# Tuning a nanobody against an HPr family phosphocarrier protein

A helical glutamate, its charged side chain bordering a patch of leucines and methionines, marks this site on an HPr family phosphocarrier protein from Lachnospiraceae. All structures and binding effects here are computed predictions, and experiments might show something different.

Target sequence: MKKRPKSRKDAENMISLPLKFDEVESVEEFVNMVKRLDYDVDVKIGQCVFDAKSLMSVLMIAGNPDAVVEAHTNDIEAFKKKFKDYLQ

Starting nanobody: EVQLVESGGGLVQPGGSLRLSCAASGFTVNKAVMSWVRQAPGKGLEWVATIFSKGGTIDYVDSVKGRFTISRDNAKKSLYLQMNSLRAEDTAVYYCAKLTLKGILELSRGQGTLVTVSS

Here is the predicted structure of the unmutated complex.
Amino acid sequence: MKKRPKSRKDAENMISLPLKFDEVESVEEFVNMVKRLDYDVDVKIGQCVFDAKSLMSVLMIAGNPDAVVEAHTNDIEAFKKKFKDYLQ
Amino acid sequence: EVQLVESGGGLVQPGGSLRLSCAASGFTVNKAVMSWVRQAPGKGLEWVATIFSKGGTIDYVDSVKGRFTISRDNAKKSLYLQMNSLRAEDTAVYYCAKLTLKGILELSRGQGTLVTVSS
């Protein structure tokens, strides 16, 4: 399976939100919350894109200050409220 | 200061088993995310398994799934790797490691324990 997400057709309308984890242990909580979503969520560093529902993928980027999240949803404000503890 | 001491390695025949242990100190072991990584002769580090503190979430590299089991004993501040059905390609120095937010590749790890799988 390619690590690329689904089609990039929605990328023009998506907002990259800066990720913040206070501890590496918070990554498990974040990923579990993302897994309950019925839409895709990506995490990114530069041009590298990973599935935010993959625990090891998020672990690989969790300590990088440039890490961002992109939620594939029309209701980004609901995502922001739900995930506020993981956003800068 | 983080201290990690691996043990339990040795020479074993293909199909055999070993149990690796890691004694940990210098940090809050029961809250830490812990991993085993390995380095085969002449190769780079390969992630093997990770165990989280809270839900006990566990993940393995595909090549060891079904054969290796990571576990922890927080009371003894210890991490374990039970390795069954060993193959020649499992030959490596095995390290236990504490993951940190400074990046997954900034592992605090011990000196390692050698596992050799050979007839």

Residues are numbered sequentially along each chain, without an antibody numbering scheme. Each round mutates the current lead, the best binder so far.

Round 1. Phenylalanine 52 in CDR2 and leucine 101 in CDR3 both change to isoleucine. Their original contacts are unknown, because the starting nanobody cannot be placed reliably on the target. The pair is a predicted loss for binding. Placement stays uncertain, offering no explanation, and the start remains the current lead.

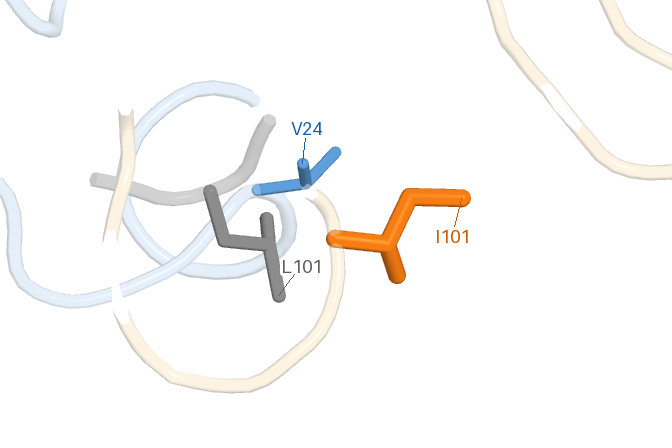
Leucine 101 to isoleucine near target Val24, with the old binder laid onto the new pose (old side chain gray, new orange, target blue). These views use one predicted model apiece and draw its polar contacts as dashes; some don't hold up in repeat predictions, and the text doesn't count them.

Round 2. Threonine 57 in CDR2 changes to tyrosine and isoleucine 104 in CDR3 to valine, again without known contacts. Judged against the current lead, the variant's modelled hold is looser. No dependable structure shows why, and both mutations are dropped.

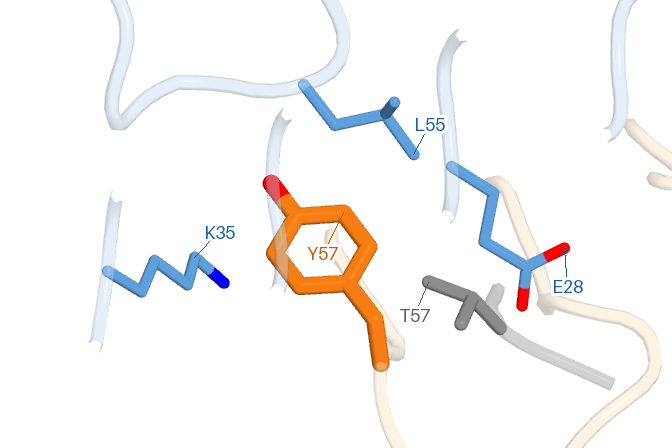
Threonine 57 to tyrosine, with target Glu28, Lys35 and Leu55.

Round 3. Phenylalanine 52, its partners still unknown, changes to alanine. Incorporating this mutation is expected to boost affinity greatly. The nanobody now takes a defined position, with Ala52 just grazing target Glu28 and Leu55. The ring probably kept CDR2 from settling against these helical residues. This variant becomes the current lead.

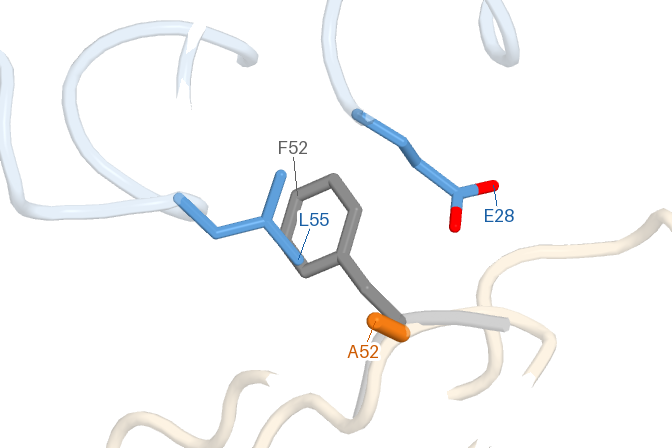
Phenylalanine 52 to alanine near target Glu28 and Leu55, with the old binder laid onto the new pose.

Round 4. Threonine 57 and leucine 99 both change to isoleucine. Thr57 hydrogen-bonds to target Asn32 and rests against Lys35 and Leu55, while Leu99 in CDR3 meets target Met56. If the binder takes on both, its predicted engagement is enhanced. Ile57 trades the hydrogen bond for packing across target Val31, Asn32, Lys35 and Leu55, and Ile99 shifts to target Leu59. Better nonpolar fit at either position could be responsible. Both join the current lead.

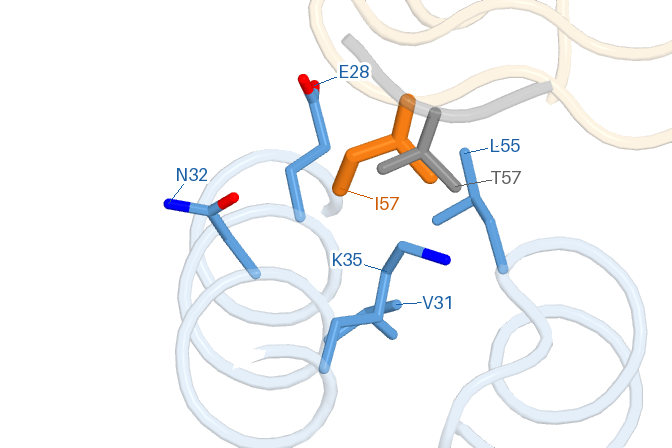
Threonine 57 to isoleucine, with target Val31, Asn32, Lys35 and Leu55.

Round 5. Serine 53 and isoleucine 57 both change to threonine. Ser53 in CDR2 hydrogen-bonds to target Glu28 through backbone and side chain, while Ile57 covers the patch around target Val31. With both in place, computed binding falls. Thr53 keeps the bonds, and Thr57 regains its bond to target Asn32 but leaves Val31. Lost packing or crowding by Thr53's methyl group may be the cost. Neither is kept.

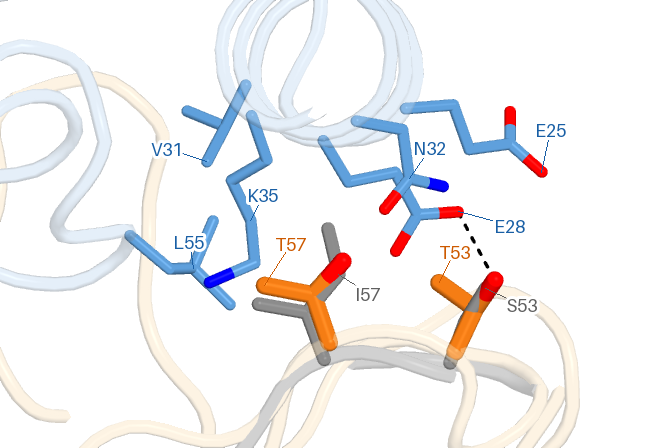
Isoleucine 57 and serine 53 to threonine, with target Glu28, Val31 and Asn32.

Round 6. Threonine 50 in CDR2, touching target Leu55 and Met56, changes to serine, and leucine 101, touching target Asp22, Glu23 and Val24, to isoleucine. Predicted binding deteriorates versus the current lead. Ser50 loses target Leu55, Ile101 exchanges target Asp22 for Ala62, and binder Asp59 loses its hydrogen bond to target Ser54. Either altered shape might unsettle the fit, and both are discarded.

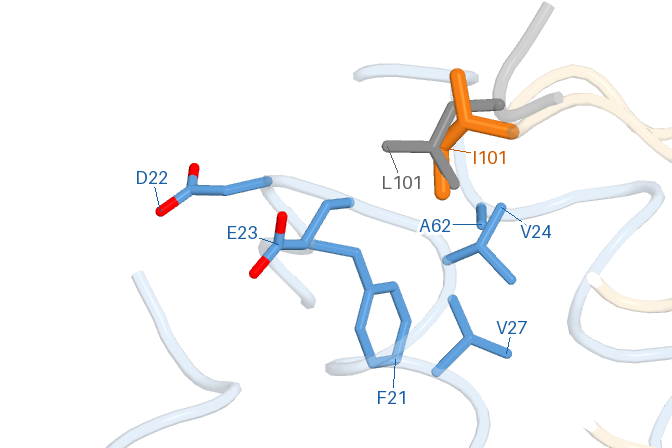
Leucine 101 to isoleucine, with target Asp22, Glu23, Val24 and Ala62.

Round 7. Serine 53, hydrogen-bonded to target Glu28, changes to isoleucine. This is a large loss for modelled binding. Ile53 presses on target Glu25 and Glu28 and keeps the backbone bond, but the side-chain bond is gone. A bulky hydrocarbon probably suits these acidic neighbours poorly, so serine stays.

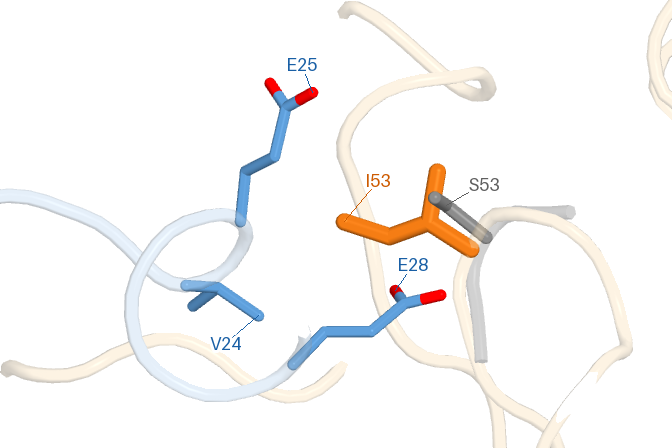
Serine 53 to isoleucine, with target Val24, Glu25 and Glu28.

Round 8. Serine 53, at target Glu28, changes to arginine, and isoleucine 57, on the patch around target Val31, to asparagine. Against the current lead, the predicted hold is far looser, and the complex cannot be modelled reliably. Arginine may be too large despite its complementary charge, or asparagine may sacrifice packing. Neither carries forward.

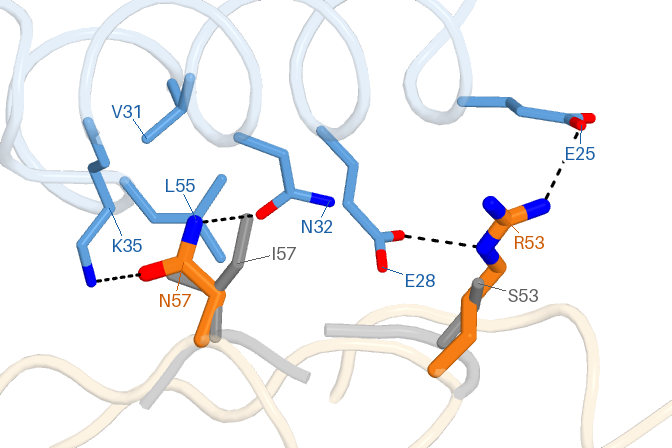
Isoleucine 57 to asparagine and serine 53 to arginine, with target Glu25, Glu28 and Asn32.

Round 9. Aspartate 59 in CDR2 changes to asparagine. On the target, the aspartate forms a salt bridge with Lys2, hydrogen-bonds to Ser54 and the Met56 backbone, and lies against Met56. Incorporating asparagine is expected to reduce affinity sharply. Those contacts give way to a hydrogen bond with the target's Leu55 backbone. Since size hardly changes, the charged carboxylate, a strong hydrogen-bond acceptor, is probably what matters. Aspartate stays.

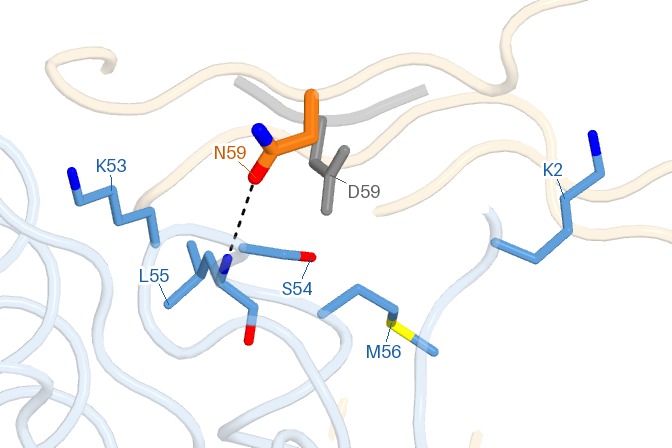
Aspartate 59 to asparagine, with target Lys2, Ser54, Leu55 and Met56.

Round 10. Alanine 52, grazing target Glu28 and Leu55, changes to isoleucine, and aspartate 59, bonded to target Lys2, Ser54 and Met56, to threonine. If the binder takes on both, its predicted engagement is severely impaired. No trustworthy placement emerges. Renewed bulk at 52 and the missing carboxylate are both plausible causes, and the current lead stands.

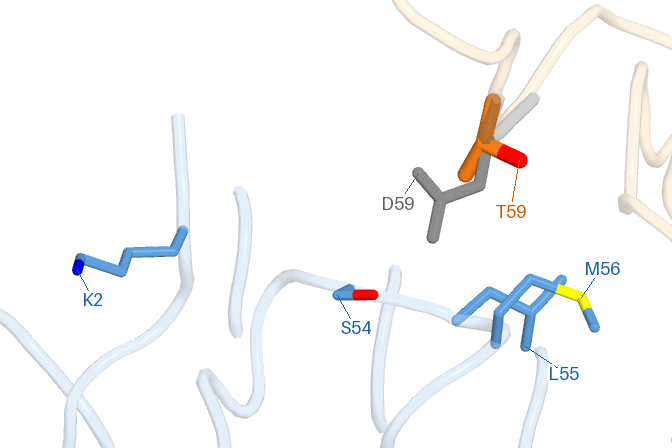
Aspartate 59 to threonine, with target Lys2, Ser54 and Met56.

Round 11. Isoleucine 57, lying across target Val31, Asn32, Lys35 and Leu55, changes to histidine. With histidine in place, computed binding falls. His57 hydrogen-bonds to target Lys35 and the Leu55 backbone but leaves Val31 and Asn32. The new bonds apparently fail to repay the lost fit along that helix, so isoleucine is retained.

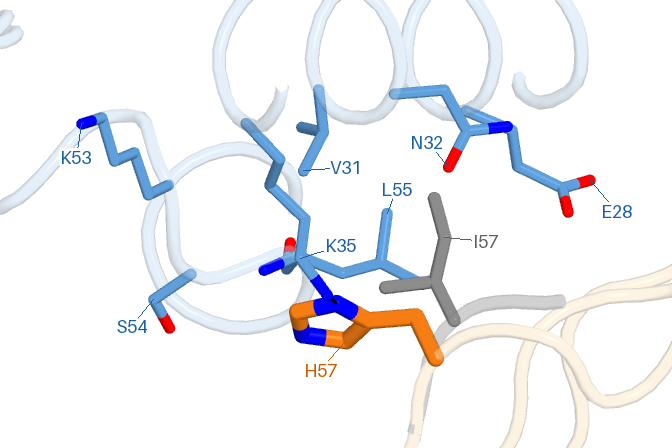
Isoleucine 57 to histidine, with target Val31, Asn32, Lys35 and Leu55.

Round 12. Threonine 50, against target Leu55 and Met56, changes to serine, and aspartate 59, bonded to target Lys2, Ser54 and Met56, to phenylalanine. Predicted binding deteriorates steeply versus the current lead, leaving the binder's position unclear. An aromatic ring cannot replace the carboxylate's bonds, which may explain the drop, though serine could contribute. Both are dropped.

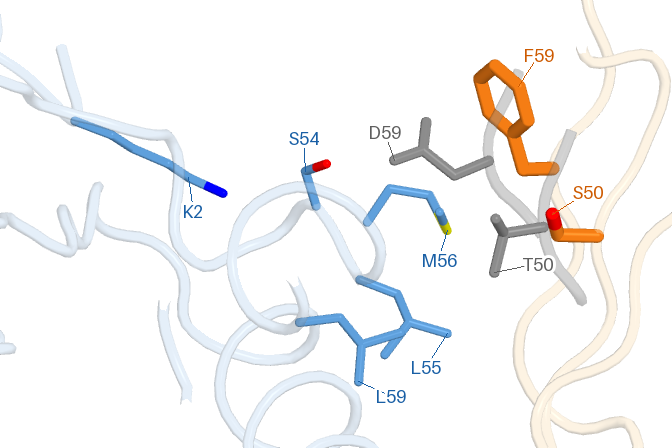
Aspartate 59 to phenylalanine and threonine 50 to serine, with target Ser54, Leu55 and Met56.

Round 13. Leucine 101, spanning target Asp22, Glu23 and Val24, changes to threonine. This is a predicted loss for binding. Thr101 reaches only target Val24, suggesting that it is too short or too polar here. A new salt bridge from binder Lys54 to target Glu25 does not rescue the variant, and leucine stays.

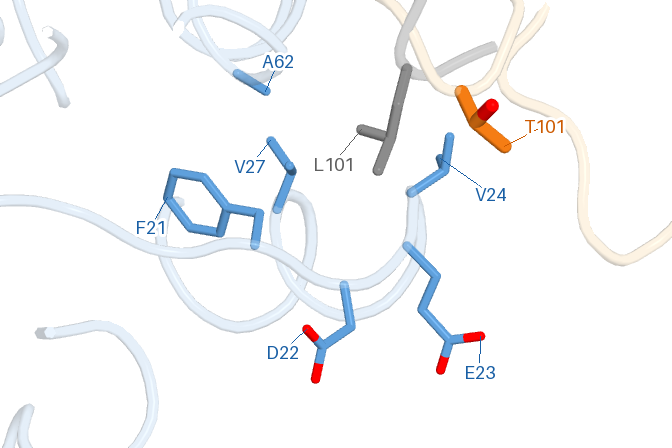
Leucine 101 to threonine, with target Asp22, Glu23 and Val24.

Round 14. Alanine 52, close to target Glu28 and Leu55, changes to tyrosine, and isoleucine 57, on the patch around target Val31, to threonine. Judged against the current lead, the modelled hold is much looser. Contacts cannot be assigned, but tyrosine plausibly recreates the obstruction suspected for phenylalanine. The variant is set aside.

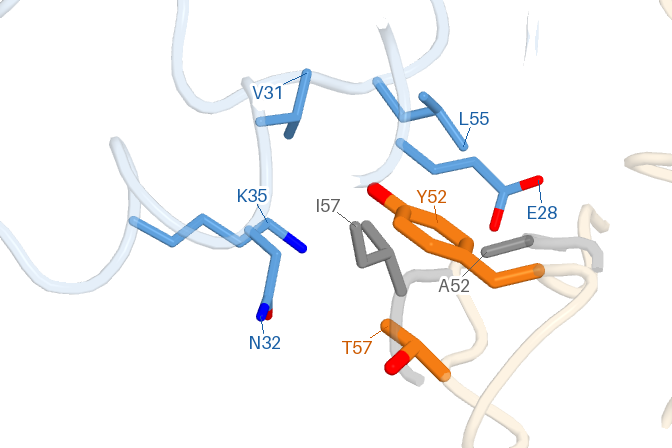
Isoleucine 57 to threonine and alanine 52 to tyrosine, with target Glu28, Asn32 and Leu55.

Round 15. Glycine 55 in CDR2, which has no lasting target contact, changes to glutamine, and isoleucine 57, against target Val31, Asn32, Lys35 and Leu55, to threonine. Incorporating both is expected to boost affinity. Gln55 and Thr57 each hydrogen-bond to target Asn32 and, through their backbones, to Glu28, which also accepts a bond from the threonine hydroxyl. Binder Lys54 gains a backbone bond to that glutamate as binder Ser53 loses its own. This polar network probably outweighs isoleucine's packing, though neither mutation can be credited alone. Both enter the current lead.

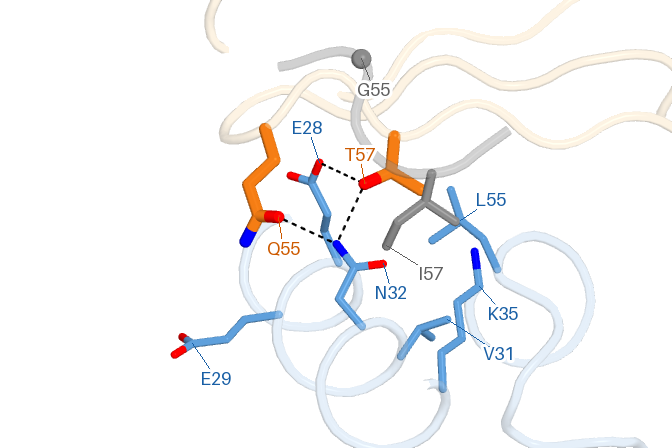
Isoleucine 57 to threonine and glycine 55 to glutamine, with target Glu28, Asn32 and Leu55.

Round 16. Serine 53, now only brushing target Glu25 and Glu28, changes to glycine, and aspartate 59, now bonded to target Ser54 and the Leu55 and Met56 backbones, to leucine. If the binder takes on both, its predicted engagement is badly impaired. Gly53 skims target Glu28, while Leu59 touches target Leu55 and Met56 without hydrogen bonds. Those missing bonds are a likely cause, although glycine may also loosen the loop. Neither is kept.

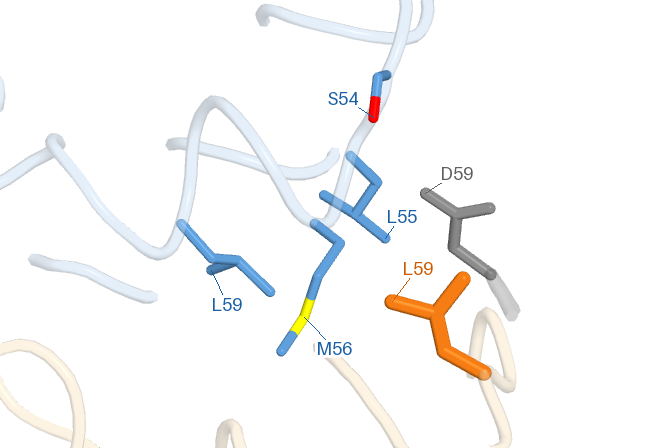
Aspartate 59 to leucine, with target Ser54, Leu55 and Met56.

The best design comes from round 15 and is predicted to bind far better than the start. It carries phenylalanine 52 to alanine, glycine 55 to glutamine and leucine 99 to isoleucine, with position 57 back at threonine.

Final sequence: EVQLVESGGGLVQPGGSLRLSCAASGFTVNKAVMSWVRQAPGKGLEWVATIASKQGTIDYVDSVKGRFTISRDNAKKSLYLQMNSLRAEDTAVYYCAKITLKGILELSRGQGTLVTVSS

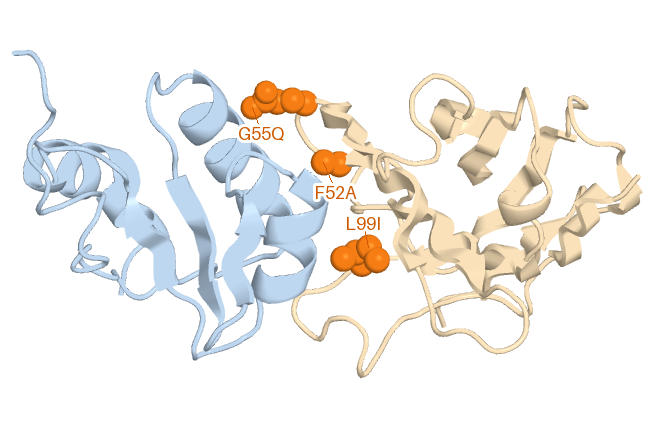
The final complex, with the target pale blue, the binder pale orange and side chains that differ from the start as orange spheres.

The predictions favor a binder whose CDR2 lies close to the target's helices, with tiny alanine at 52 and the backbone of residues 54 to 57 bonding to target Glu28. Position 57 can use isoleucine's packing, but threonine paired with Gln55 does better, with both bonding to target Asn32. Position 59 calls for aspartate, facing target Ser54 and the adjoining backbone. Around these polar anchors, binder Val33, Trp47 and Thr50 cover the target's nonpolar patch of Leu55, Met56, Leu59 and Met60, while leucine at 101 reaches target Phe21, Glu23, Val24, Ala62 and Gly63. The models argue against bulk at 52 or 53, histidine at 57, a short polar residue at 101, and giving up the carboxylate at 59.